User: What chemical problem does this site on the chalcone isomerase domain-containing protein from Rhodocyclales pose for an antibody?

Expert: It sets aromatic and aliphatic side chains among charged ones, many of them arginines, so a binder has to cover a greasy patch while accommodating the charges around it.

User: Here is the target: MSIISSSAVHKALSAFALLLAVTFAGASTWQTPDLLGGRDAGWRMVGEGQMRWLGFRIYDASLWATDDAAPTDGAFALEIRYHRDIASTRLVDTSLDEMRRLGVAEESRIEAWRDDLEAAFPDVVSGDVIVGVREADGSAVFYHRGERTVRIEDADFADAFFAIWLDERTREPGLREALLGRGDDG

And the starting Fv, numbered sequentially along each chain: VH: QVQLVQSGAEVKKPGSSVKVSCKASGGNFKKSYISWVRQAPGQGLEWMGGILPRIGNRNYAQKFQGRVTITADESTSTAYMELSSLRSEDTAVYYCARSDIIQYDDEDEYTGGIAIWGQGTTVTVSS VL: QSALTQPASVSASPGQSITISCTGTSSDVETYLQISWYQQHPGKAPKLLIFDVNKRPSGVSHRFSGSKSGNTASLTISGLQAEDEADYYCSSLTDDDTYVFGTGTKVTVL

Expert: All structures and binding effects here are computed, and however plausible, none is measured.

User: How would you describe the impact of heavy tyrosine 110 to histidine on binding?

Expert: Positive, most likely, so the variant becomes the parent. Neither residue, in CDR-H3, holds a steady contact with the target, leaving the predicted gain unexplained.

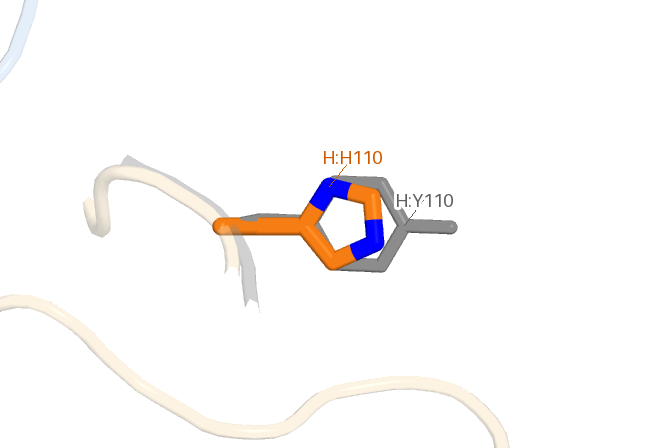
Heavy tyrosine 110 to histidine, with no target residue near enough to draw; close-ups show old side chains gray, new ones orange and target residues blue. The close-ups each come from a single predicted structure, whose polar contacts are dashed; the text follows the consensus of the predictions, so the two can differ.

User: Where does a variant with heavy tyrosine 33 to asparagine, heavy isoleucine 101 to valine and light tyrosine 99 to lysine stand?

Expert: Far behind the parent, by prediction. Both tyrosines rest against target Phe56, and the isoleucine against target Trp53 and Leu54. The variant cannot be placed reliably. Lost hydrophobic cover is a plausible cause, but no single mutation can be blamed.

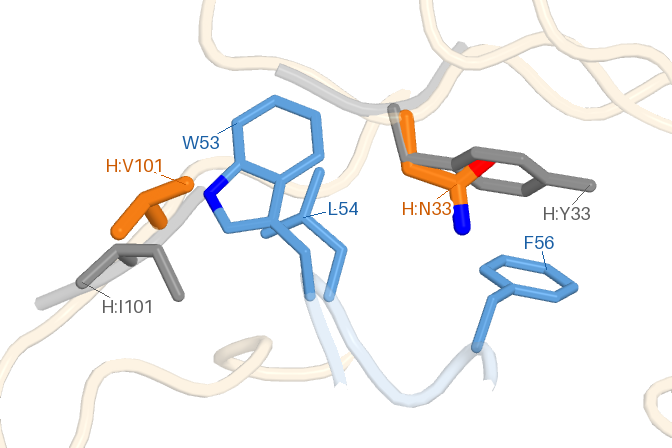
Heavy tyrosine 33 to asparagine and isoleucine 101 to valine, with target Trp53, Leu54 and Phe56.

User: Does binding survive heavy arginine 58 to methionine intact?

Expert: Yes, it is predicted to improve, and the mutation is kept. This CDR-H2 position has no lasting target contact either way. Shedding positive charge near an arginine-rich site might help.

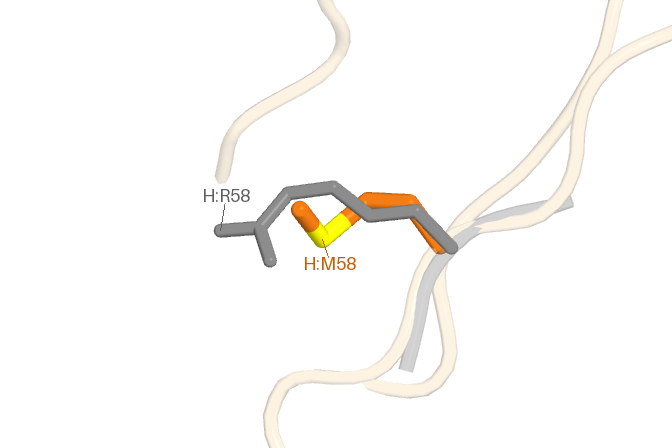
Heavy arginine 58 to methionine, with no target residue in range.

User: What is the impact of heavy aspartate 108 to glutamate?

Expert: Negligible, most likely, so the parent stays. The charge is the same, and neither side chain engages the target from CDR-H3.

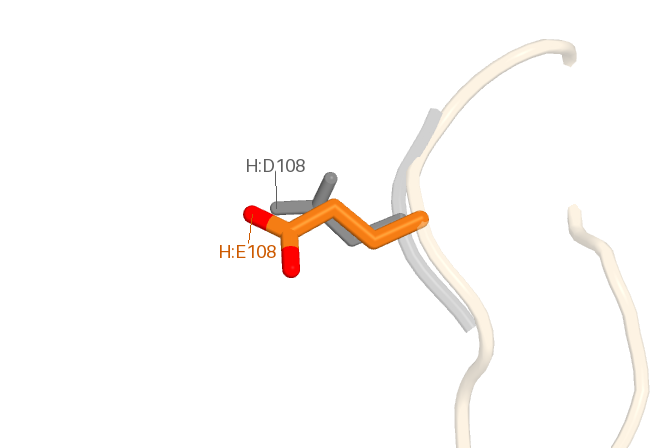
Heavy aspartate 108 to glutamate, with no target residue nearby.

User: Where do heavy arginine 54 to isoleucine and glycine 56 to aspartate leave the design?

Expert: Ahead in predicted binding, and both carry forward. In CDR-H2, the arginine pairs with target Glu98 but sits near target Arg171. Isoleucine gives up both and grazes target Trp53, Arg90 and Thr94, while position 56 still only brushes Arg90. Heavy Lys31 gains a backbone hydrogen bond to Trp53. Reduced repulsion may outweigh the lost salt bridge.

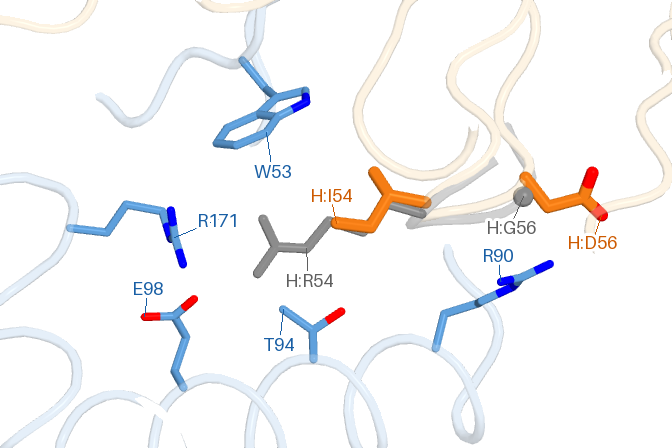
Heavy arginine 54 to isoleucine and glycine 56 to aspartate, with target Trp53, Arg90, Thr94, Glu98 and Arg171.

User: Does binding survive heavy lysine 30 to aspartate, isoleucine 54 to aspartate and serine 99 to valine, plus light leucine 93 to lysine?

Expert: No, it is predicted to weaken sharply, so the parent stands. Heavy position 30 loses its salt bridge to target Asp97. Light Lys93 still lies on target Gly55 and Phe56 but brings positive charge near target Arg52. New hydrogen bonds, from it to Gly55 and from heavy Asp54 to target Arg90, apparently cannot compensate. Heavy position 99 remains marginal.

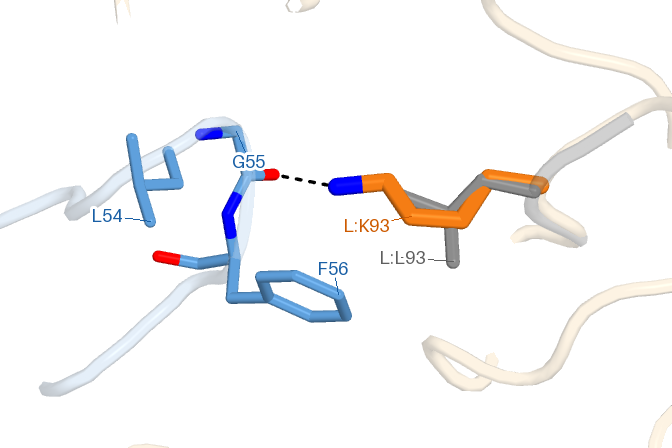
Light leucine 93 to lysine, with target Leu54, Gly55 and Phe56.

User: How does heavy leucine 52 to tryptophan affect binding?

Expert: Negatively, most likely, and it is dropped. Leucine meets target Phe56, while tryptophan also reaches target Trp53, Ile58 and Arg84. However, heavy Lys31 loses its hydrogen bond to Trp53. Despite the extra contacts, the large ring may disturb the fit.

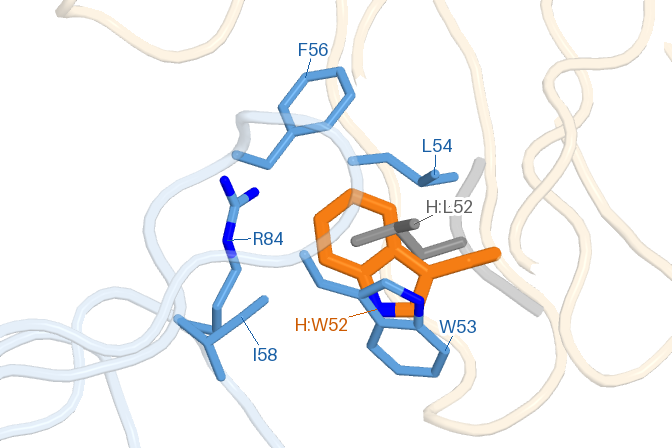
Heavy leucine 52 to tryptophan, with target Trp53, Leu54, Phe56, Ile58 and Arg84.

User: Where does heavy aspartate 106 to glycine stand?

Expert: Level with the parent in the predictions, and it is not kept. Neither residue steadily touches the target. Elsewhere, heavy Leu52 shifts from target Phe56 to Trp53 and heavy Thr111 leaves target Leu54, at no evident cost.

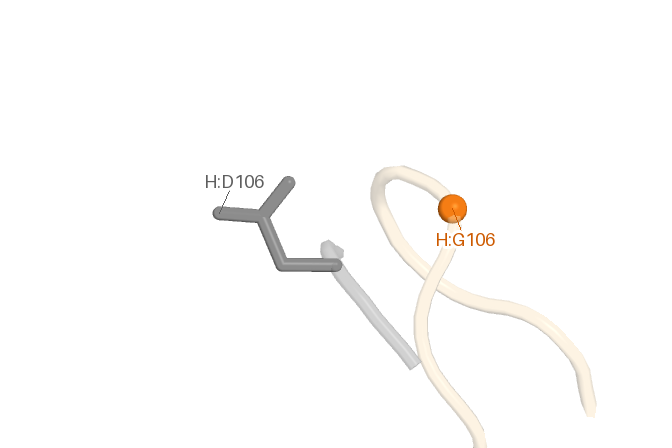
Heavy aspartate 106 to glycine, with no target residue close enough to show.

User: Does binding survive light leucine 33 to aspartate?

Expert: Yes, intact by prediction, and the parent stays. This CDR-L1 leucine only skims target Arg52, and aspartate forms no salt bridge with it.

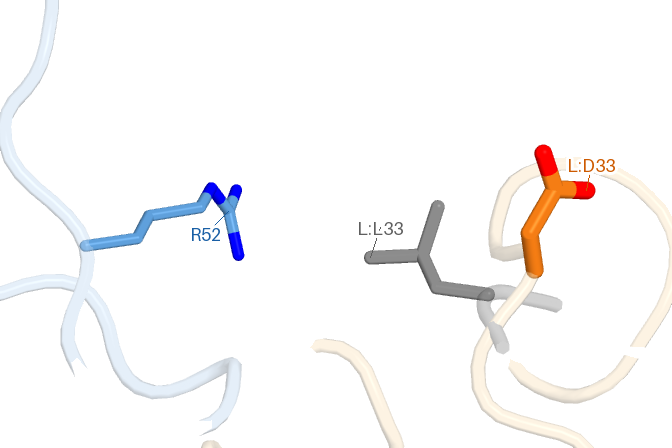
Light leucine 33 to aspartate, with target Arg52.

User: What is the impact of heavy lysine 30 to glutamine, serine 99 to tyrosine and aspartate 100 to valine?

Expert: Strongly negative, most likely, so none is kept. The salt bridge to target Asp97 goes again. Heavy Tyr99 settles against target Leu54, but heavy Val100 has no steady contact, and heavy Ile101 and Thr111 lose their hold on target Trp53 and Leu54, respectively. Crowding in CDR-H3 may add to the cost.

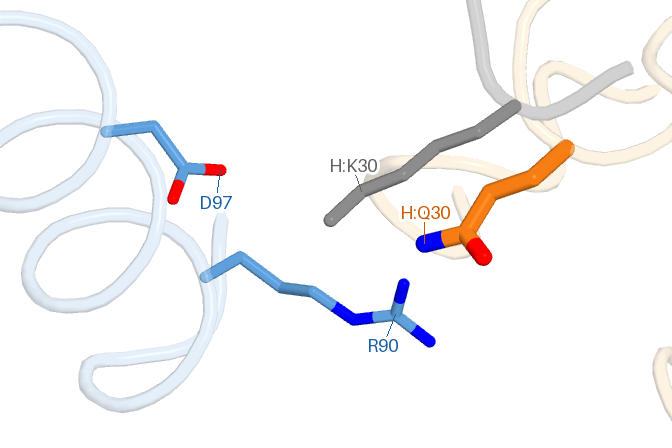
Heavy lysine 30 to glutamine, with target Arg90 and Asp97.

User: Where does the variant with heavy leucine 52 to valine and isoleucine 101 to threonine stand?

Expert: Far behind in predicted binding, and it is discarded. Valine contacts target Trp53 instead of Phe56. Threonine hardly reaches target Leu54, whereas isoleucine covers both it and Trp53. Together, the smaller residues seem to leave the hydrophobic patch underfilled.

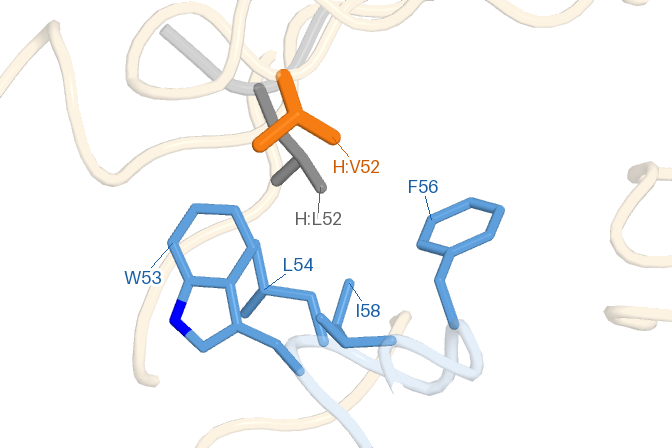
Heavy leucine 52 to valine, with target Trp53, Leu54, Phe56 and Ile58.

User: Does binding survive heavy serine 99 to aspartate with light glutamate 30 to asparagine and aspartate 97 to serine?

Expert: No, it is expected to weaken, so the parent stands. Light Asp97, in CDR-L3, forms salt bridges with target Arg57 and Arg84, which neutral serine cannot. Heavy Asp99 presses on target Leu54, while heavy Ile101 loses its packing. Light position 30 stays out of contact. The lost bridges are a plausible cause, though not an isolated one.

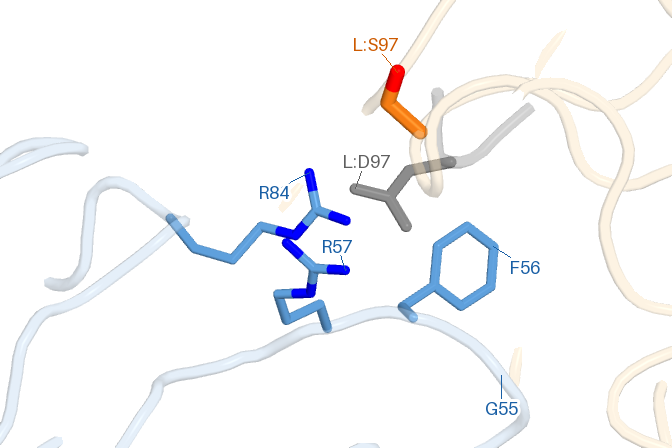
Light aspartate 97 to serine, with target Gly55, Phe56, Arg57 and Arg84.

User: How would you describe the impact of light leucine 33 to proline?

Expert: Negligible, most likely, and the parent stays. The faint contact with target Arg52 again disappears, suggesting this position contributes little.

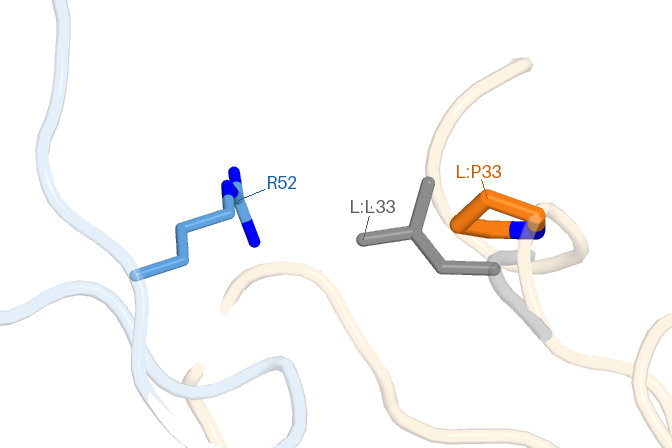
Light leucine 33 to proline, with target Arg52.

User: Where do heavy lysine 31 to aspartate, asparagine 57 to serine and threonine 111 to serine put the design?

Expert: Ahead, by prediction, making a new parent. In CDR-H1, Asp31 keeps the contacts with target Trp53 and replaces repulsion from target Arg171 with a salt bridge. Heavy Ser57 retains the hydrogen bond to target Arg84, and heavy Ser111 the packing on target Leu54. The charge reversal is the likeliest contributor, though it is not tested alone.

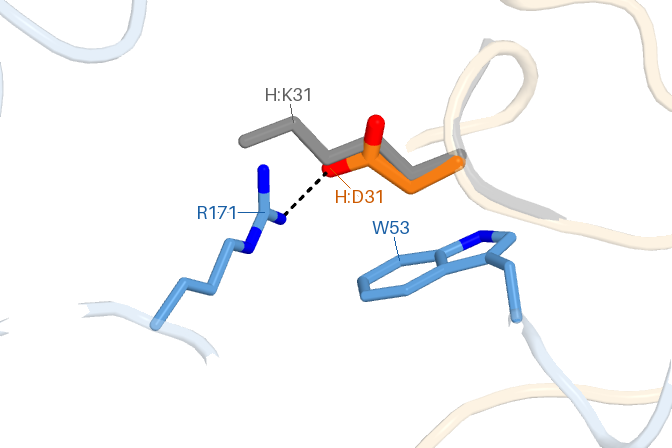
Heavy lysine 31 to aspartate, with target Trp53 and Arg171.

User: Does binding survive heavy isoleucine 55 to proline with light tyrosine 99 to aspartate?

Expert: No, it is predicted to weaken greatly, and both are dropped. The isoleucine nestles against target Ile58 and Ile86, and the tyrosine against target Phe56. The variant has no dependable modelled position, as in the earlier round that puts a charge at light 99. That hints that the ring matters, although proline could also distort CDR-H2.

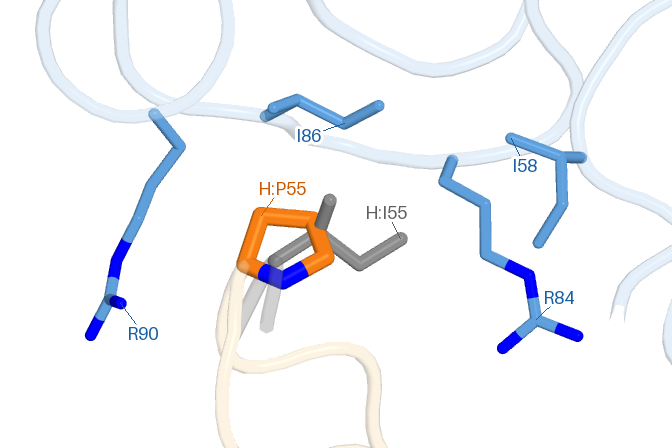
Heavy isoleucine 55 to proline, laid onto the parent's pose, with target Ile58, Arg84, Ile86 and Arg90.

User: What is the impact of heavy serine 32 to alanine, tyrosine 33 to serine, isoleucine 101 to proline and aspartate 108 to glutamate?

Expert: Positive, most likely, and all four carry forward. Ala32 still only grazes target Leu54. Ser33 gives up most contact with target Phe56, which heavy Leu52 now covers, and Pro101 keeps the packing on target Trp53 and Leu54. Glu108 reaches target Pro173 and hydrogen bonds to the Gly174 backbone, despite nearby target Glu172, while heavy Glu109 pairs with target Arg171. Since Glu108 alone makes no difference earlier, its contacts may depend on a reshaped CDR-H3.

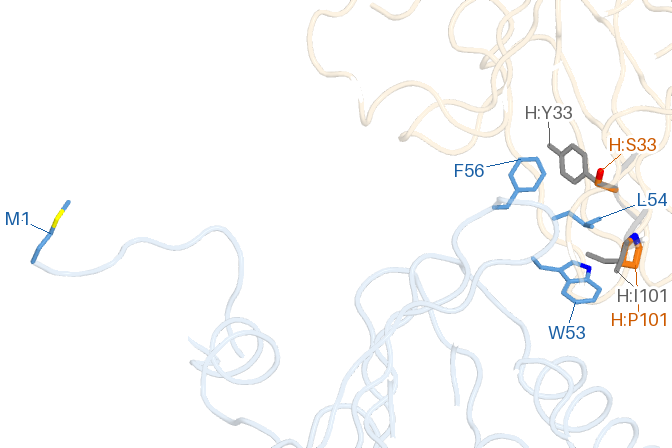
Heavy isoleucine 101 to proline and tyrosine 33 to serine, with target Trp53, Leu54 and Phe56.

User: Where does heavy alanine 32 to serine with light glutamine 34 to glutamate stand?

Expert: Level in predicted binding, so the parent stays. Both positions only brush the target's loop at Leu54 and Gly55, before and after, suggesting little rests on them.

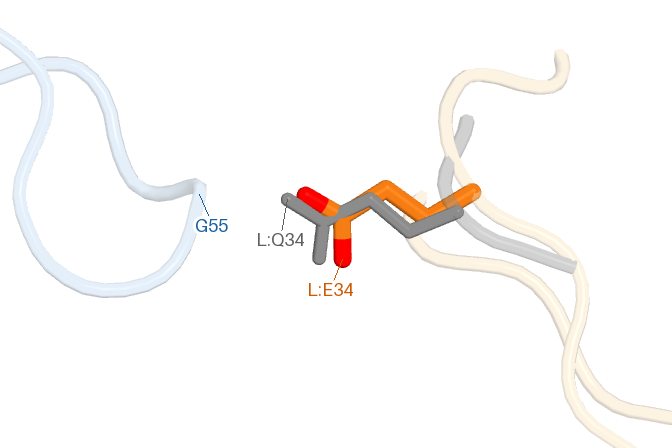
Light glutamine 34 to glutamate, with target Gly55.

User: Which design is best overall?

Expert: The one from round 16, predicted to bind far better than the start, with a confidently modelled interface: VH: QVQLVQSGAEVKKPGSSVKVSCKASGGNFKDASISWVRQAPGQGLEWMGGILPIIDSMNYAQKFQGRVTITADESTSTAYMELSSLRSEDTAVYYCARSDPIQYDDEEEHSGGIAIWGQGTTVTVSS VL: QSALTQPASVSASPGQSITISCTGTSSDVETYLQISWYQQHPGKAPKLLIFDVNKRPSGVSHRFSGSKSGNTASLTISGLQAEDEADYYCSSLTDDDTYVFGTGTKVTVL

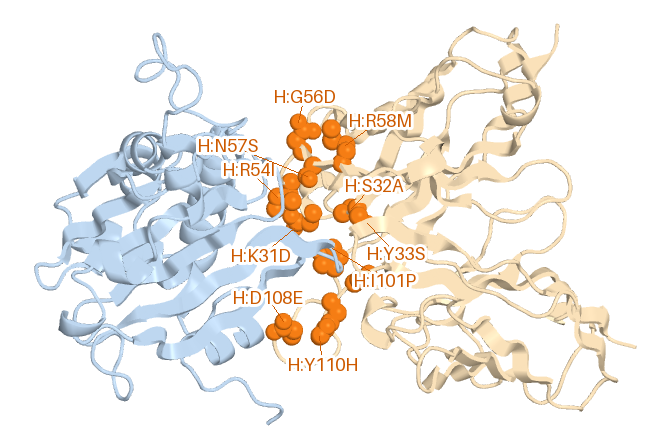
The final complex, target pale blue and binder pale orange, with side chains that differ from the start as orange spheres.

User: What does this target want from a binder?

Expert: The predictions favor snug hydrophobic cover of target Trp53, Leu54 and Phe56, supplied by heavy Leu52 and Pro101 and light Leu93 and Tyr99, with heavy Ile55 against target Ile58 and Ile86. Around that, they favor acids facing the target's arginines: heavy Asp31 and Glu109 for Arg171, heavy Glu74 for Arg90, and light Asp97 for Arg57 and Arg84. Small polar residues at heavy 57 and 59 also hydrogen bond to Arg84, and heavy Lys30 suits target Asp97.

They disfavor tryptophan at heavy 52 and, on evidence from combined mutations, charges at light 93 or 99, positive residues near target Arg171, and losing the salt bridges of heavy Lys30 or light Asp97.